# Shaping a minibinder against a BAH domain

A phenylalanine set in a surface loop marks our site on the target, a BAH domain-containing protein from Kalanchoe fedtschenkoi. Beside that loop lies a short helix with aromatic residues of its own. The binder, 94 residues long, meets this surface mainly through two helices. Every structure and outcome here reflects a prediction model's view of the interface, not a laboratory measurement.

Target sequence: MARRNNAAASSRQVLESLTISYDSININIKVGDDILLKPPRGLAPYVAKVTELTTDCKRGKNNNVQIRGQWYYRPEDAKGGRRSFHGKNELFLSNHVDTQSPESVEGKCKVHTFEEYLELDEVEDTDYFYRLKYDPITQGFDPDRLEV

Starting binder: QPPLTPVQARQQALEQLEAEGFEVGIKEPEMVSDIYRYFHKHPDEAAAAIAQATAEGAARLRFRTRKYDYDLEISRYPGTGALAFSATRRRRPQ

Predicted structure:
Amino acid sequence: MARRNNAAASSRQVLESLTISYDSININIKVGDDILLKPPRGLAPYVAKVTELTTDCKRGKNNNVQIRGQWYYRPEDAKGGRRSFHGKNELFLSNHVDTQSPESVEGKCKVHTFEEYLELDEVEDTDYFYRLKYDPITQGFDPDRLEV
Amino acid sequence: QPPLTPVQARQQALEQLEAEGFEVGIKEPEMVSDIYRYFHKHPDEAAAAIAQATAEGAARLRFRTRKYDYDLEISRYPGTGALAFSATRRRRPQ
């Protein structure tokens, strides 16, 4: 016997992409993109990987668009804080997934693996990297130190 | 012994910056990133500088990025043998 939810989920459709305006600039967002999100207090933007884009079932219009994102944490926001060996735009890939409004998006960036970042010819202000995974609940890193 | 691979040289530099617990004389995160990238792209120089500092107590590297000239010094504390990294940079003329 199938369980029936009171099913807001049954009305959601998956989008391939989403175009939004920020500061008179169009931003096209697709699953797999890395995005910058407004912080609460004018601090550095939050950074997330887009894992899913959804909308309500209305044809031809994007209603109640939701962005599902996987958070990257800044060293400043994680256990232990920023250390002297953390590079510019170094982040931690987290297992924290959340839903955000398109209104929160400020732009796009690229979050590289450390090896990809090291290979770049030129580094732009929107190039980020990670080499550690972080669980904000346990406050643990994976690996628990930089590997040899 | 075979020379360090790029991965081994990078990992050795990271280990020296982290595991020894010494103050890194590199004041800006951008300088840290530039040094990591230089060591990765020039693994033989990185390995040689580490080896020289370990054996002789000091080594220096000079290198250029698009915007800066870097002067990197690696020194060894005699008592512990730990390495310390210090760097300065100057913006290149346009």

At the outset, binder helix 1 touches target Phe85, Phe114, Leu146 and Val148. Binder helix 2 runs from the target's Phe85 loop to its short helix, around Tyr117 and Leu118. Each step is compared with the reference, the best design so far. Residues belong to the binder unless assigned to the target.

## The helices facing the target's Phe85 loop

In step 1, with Glu15 to Asp and Pro29 to Met, predicted binding gets far worse. Glu15, in helix 1, has no steady partner, while Pro29, in helix 2, rests against target Gly87 and Lys88 and shares a backbone hydrogen bond with the latter. The variant cannot be placed reliably on the target. Losing proline's rigidity may matter, as may aspartate's poorer fit to a helix.

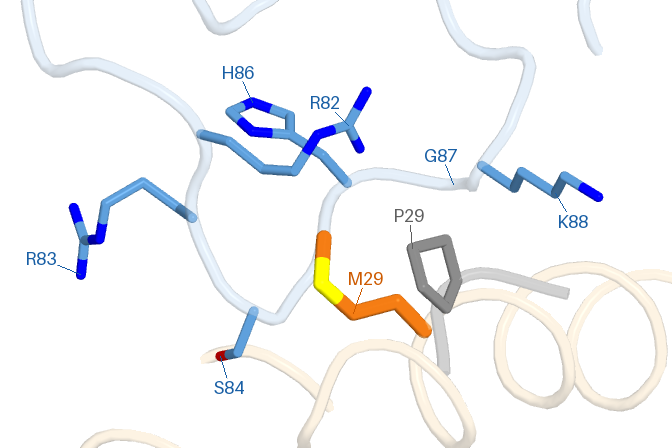
Pro29 to Met near target Arg82, Gly87 and Lys88, with the old side chain gray, the new one orange and target residues blue. These views use one predicted model apiece and draw its polar contacts as dashes; some don't hold up in repeat predictions, and the text doesn't count them.

Step 2, Glu18 to Lys with Glu30 to Pro, is predicted to engage the target far less strongly than the reference. Glu18 lies against target Phe85 and Leu146, and Glu30 against target Lys88. No dependable arrangement emerges afterward. Both substitutions remove negative charge near a basic loop, and proline may also distort helix 2.

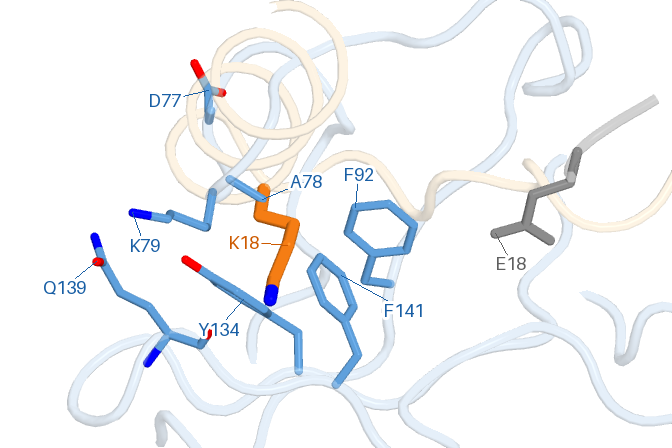
Glu18 to Lys, overlaid on the earlier pose, with target residues including Asp77, Lys79, Phe92 and Tyr134.

When Glu30 to Lys and Tyr36 to Glu are introduced in step 3, the modelled complex is far weaker. Tyr36, in helix 2, hydrogen bonds to the backbone of target Phe85 and leans on target Phe114 and Arg131. The variant's position is uncertain, but a small charged group seems a poor replacement for a ring in this aromatic setting.

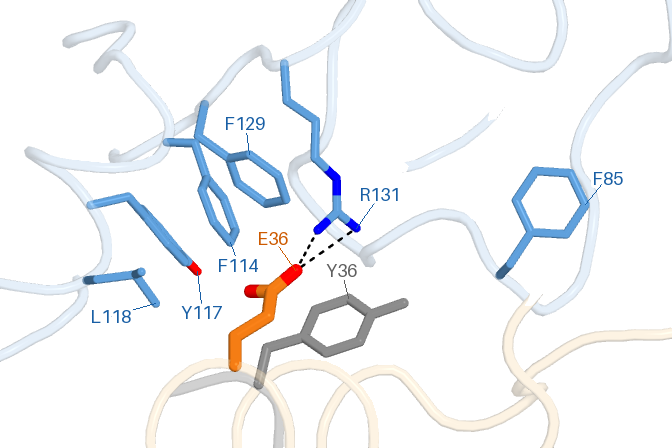
Tyr36 to Glu among target Phe85, Phe114, Tyr117 and Arg131.

Step 4 pairs Glu30 to Lys with Tyr36 to Ile, and is expected to come out far behind the reference. Again there is no trustworthy placement. Isoleucine is hydrophobic but lacks tyrosine's reach and hydroxyl. However, steps 3 and 4 share Lys30, which could repel target Lys88, so neither isolates position 36.

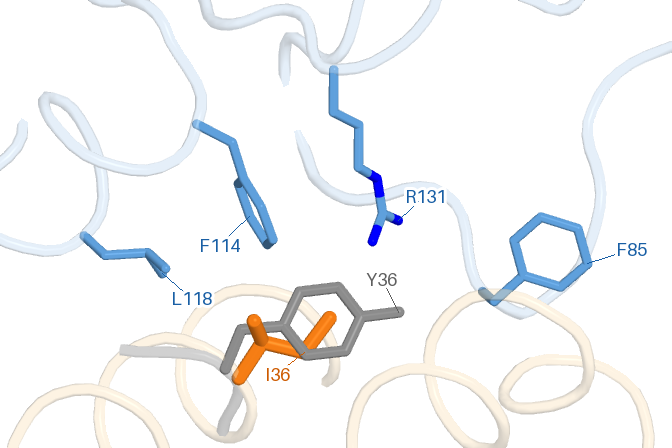
Tyr36 to Ile, overlaid on the earlier pose, with target Phe85, Phe114, Leu118 and Arg131.

In step 5, the computed effect of Arg10 to His and Ser33 to Ala is strongly unfavorable. Arg10, in helix 1, only grazes the target's short helix. Ser33, in helix 2, hydrogen bonds to the backbone of target Lys88 and touches target Tyr117. Alanine has no hydroxyl for that bond, which may be why the variant finds no clear seat.

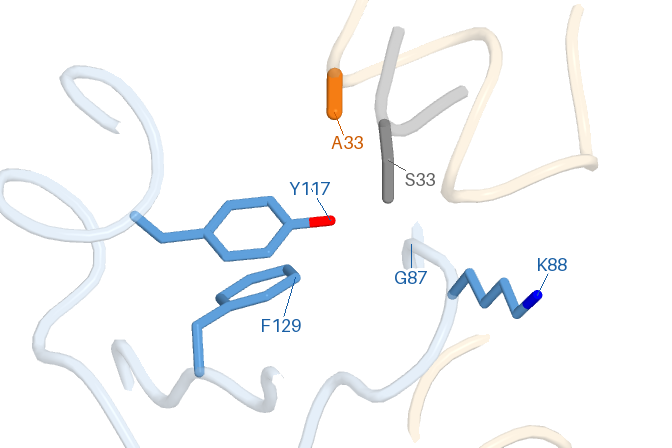
Ser33 to Ala, overlaid on the earlier pose, with target Gly87, Lys88, Tyr117 and Phe129.

## Helix 2 and its surroundings

For the step 6 binder, carrying Phe22 to His and Ile35 to Leu, predicted association is favored over the reference. Neither loop position 22 nor position 35 in helix 2 keeps steady contact with the target, before or after. The binder shifts on the target, but direct contacts do not explain the gain. Both substitutions carry forward into the new reference.

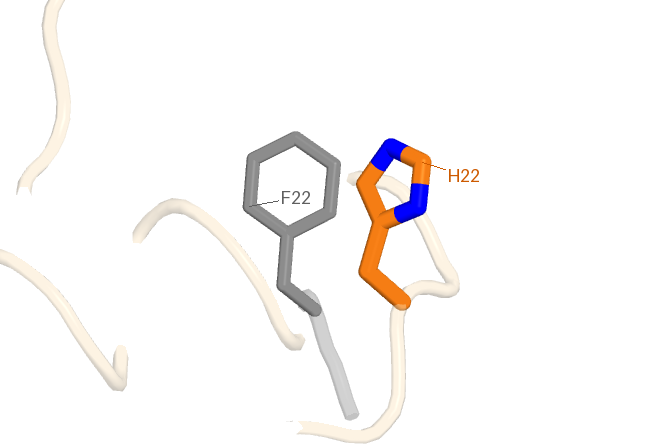
Phe22 to His, with the old binder overlaid on the new pose and no target residue near enough to draw.

With Tyr36 to Gly and Arg66 to Tyr in step 7, modelled binding gets far worse. In the reference, Tyr36 sits against target Phe85 and Phe114 and keeps its hydrogen bond, while loop residue Arg66 forms a salt bridge with target Glu122. The variant's placement is unresolved. Glycine removes the ring and may loosen the helix, and tyrosine cannot supply arginine's charge.

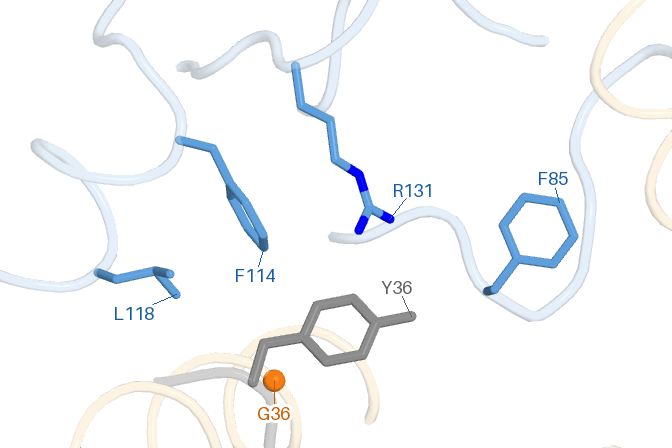
Tyr36 to Gly, overlaid on the earlier pose, with target Phe85, Phe114, Leu118 and Arg131.

The step 8 variant, Pro29 to Met with Tyr36 to Arg, is predicted to engage far less strongly than the reference. Both original residues hydrogen bond to the target loop's backbone, and no reliable complex shows what replaces them. Arginine would plausibly bring unwelcome positive charge near target Arg131.

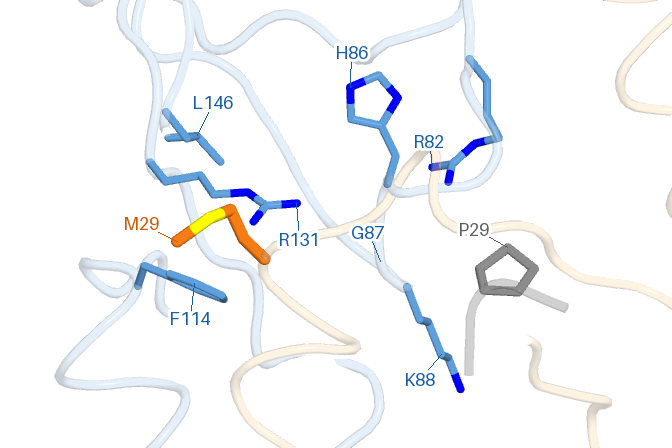
Pro29 to Met, overlaid on the earlier pose, with target residues including Arg82, His86, Gly87 and Lys88.

When step 9 introduces Leu4 to Tyr and Arg37 to Trp, the computed complex is far weaker. Leu4, in a loop, has no steady contact. Arg37 reaches from helix 2 to hydrogen bond with the backbone of target Tyr117, Leu120 and Asp121, and also touches target Leu118 and Val123. Arginine suits the free carbonyls at a helix end. Tryptophan probably cannot reproduce that network, though its own contacts remain uncertain.

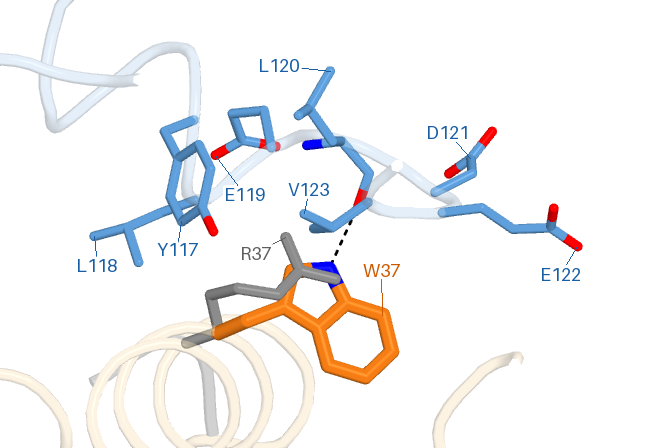
Arg37 to Trp beside the target stretch from Tyr117 to Val123.

Step 10, Val32 to Phe with Arg37 to Ile, is expected to fall far behind the reference. Val32, in helix 2, fits against target Phe85 and Gly87, where a ring may be too bulky. Isoleucine's side chain cannot make Arg37's hydrogen bonds. Either could explain why no convincing arrangement appears.

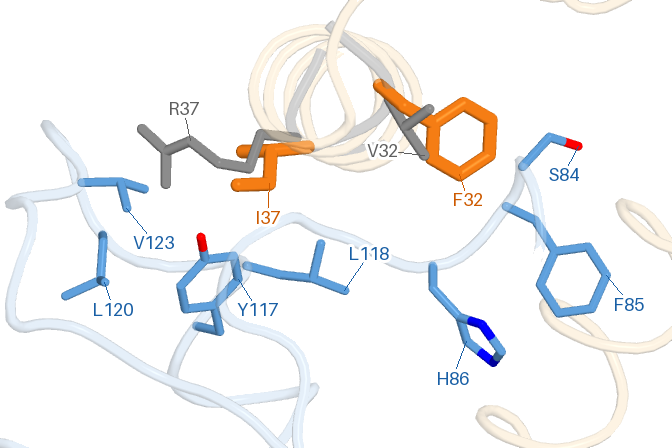
Arg37 to Ile and Val32 to Phe, with target residues including Phe85, Tyr117, Leu120 and Val123.

In step 11, the predicted effect of Arg10 to Leu and Ser33 to Asn is strongly favorable. Arg10 by now only brushes target Ser84 and Phe85, and Leu10 has no steady contact. Asn33 keeps serine's bond to the backbone of target Lys88, adds one to target Tyr117, and nestles against target Gly87. Its longer amide thus links the target's loop and helix, a likely source of the gain, although Leu10 may contribute.

Elsewhere, Gln11 and Tyr36 gain hydrogen bonds to target Arg131, and Glu18 meets target Arg83. Val32 leaves target Phe85, and Arg66 retains only its salt bridge to target Glu122. Both substitutions carry forward into the new reference.

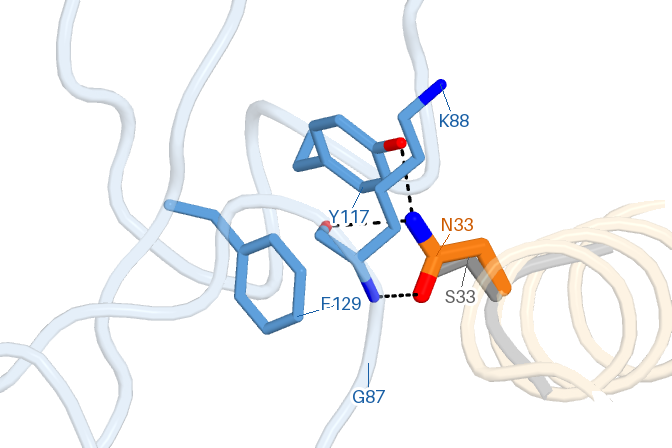
Ser33 to Asn among target Gly87, Lys88, Tyr117 and Phe129.

## The rim of the interface

With Pro29 to Gln and Arg66 to Asn in step 12, computed association is about on par with the reference, which is retained. Gln29 loses the backbone bond to target Lys88 but still touches that residue and hydrogen bonds to target Arg82. Asn66 trades the salt bridge with target Glu122 for a hydrogen bond. The new polar contacts may compensate for the old.

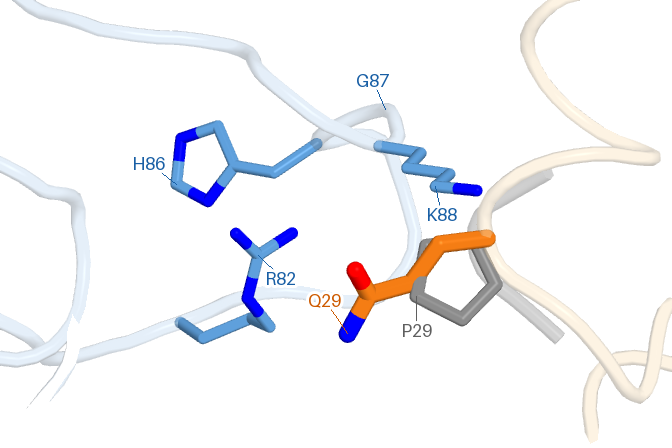
Pro29 to Gln beside target Arg82, His86, Gly87 and Lys88.

When it comes to Lys41 to Glu and Arg66 to Leu, in step 13, predicted binding gets far worse. Lys41, in helix 2, hydrogen bonds to the backbone of target Leu120, and Arg66 pairs with target Glu122. Neither replacement holds a steady contact, and Arg37 slips off target Leu118. This acidic stretch of the target probably prefers hydrogen bond donors to added negative charge.

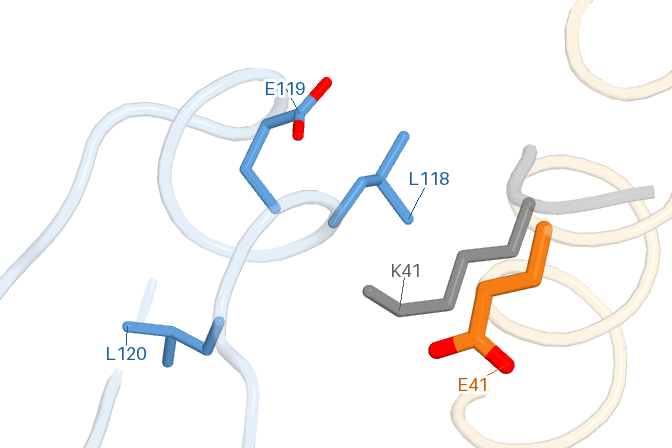
Lys41 to Glu beside target Leu118, Glu119 and Leu120.

The step 14 variant, Val7 to Ala with Glu18 to Leu, is modelled as engaging less strongly than the reference. In helix 1, Val7 covers target Phe114 and Leu118, whereas alanine scarcely reaches the latter. Leu18 lies against target Ser84 and Phe85 but gives up glutamate's salt bridge to target Arg83 and its bond to the target's Ser84 backbone. Closer contact between Gln11 and target Arg131 apparently does not repay these losses.

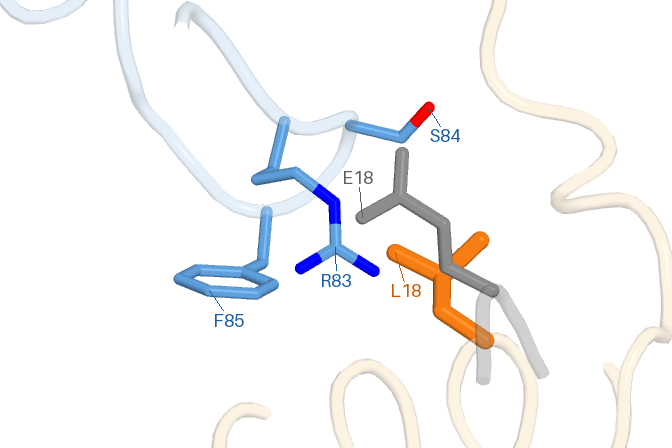
Glu18 to Leu beside target Arg83, Ser84 and Phe85.

Step 15, Gln11 to Tyr with His40 to Phe, is expected to come out about level with the reference. In helix 1, Tyr11 exchanges a hydrogen bond to target Arg131 for contact with target Phe85, still touching target Leu146. In helix 2, Phe40 stays against target Leu118 and Glu119 but loses histidine's bond to the latter. Glu15 gains a salt bridge to target Arg145, while Leu4 leaves target Val148. Gains and losses seem to cancel, and neither substitution is kept.

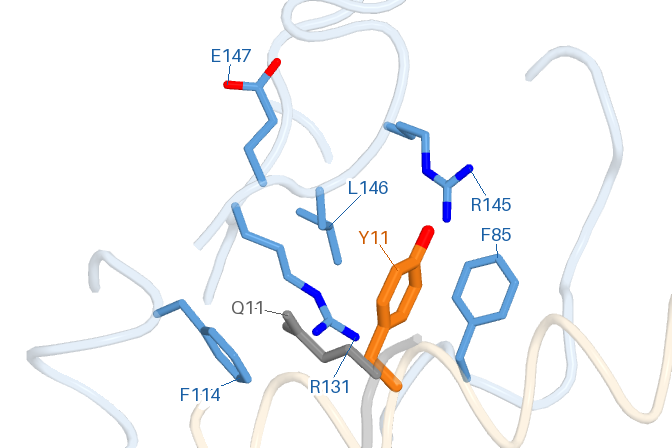
Gln11 to Tyr with target residues including Phe85, Arg131, Arg145 and Leu146.

## The whole interface

The best design comes from step 11 and is predicted to bind far better than the start. It carries Arg10 to Leu, Phe22 to His, Ser33 to Asn and Ile35 to Leu.

Final binder: QPPLTPVQALQQALEQLEAEGHEVGIKEPEMVNDLYRYFHKHPDEAAAAIAQATAEGAARLRFRTRKYDYDLEISRYPGTGALAFSATRRRRPQ

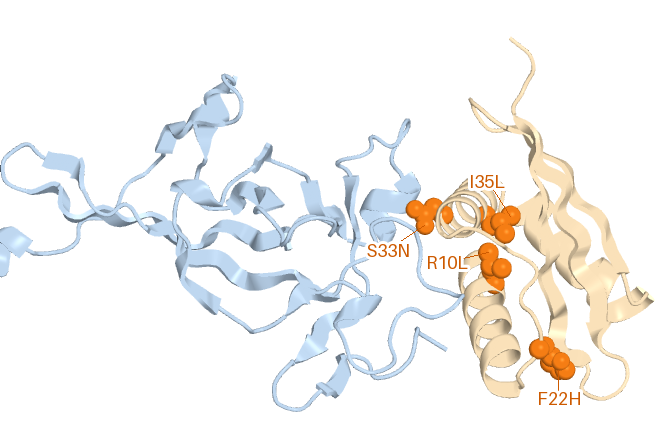
The final complex, with the target pale blue, the binder pale orange and side chains that differ from the start as orange spheres.

Because substitutions come in pairs, each position's preference is an inference. The predictions favor a helix 2 whose side chains hydrogen bond to the target's backbone. Asn33 links the target's loop and helix, Tyr36 offers both ring and hydroxyl near target Phe85, Phe114 and Arg131, and Arg37 and Lys41 supply long, positive donors at the end of the target's helix. Around this core, they favor valine's hydrophobic bulk at position 7, an acid at 18 facing target Arg83, and a polar donor at 66 facing target Glu122.

Positions 11, 29 and 40 tolerate some alternatives that preserve contact. The predictions argue against replacing Tyr36 or Arg37, removing the hydrogen bonding group at 33, reversing the charge at 18, 30 or 41, and putting proline at 30.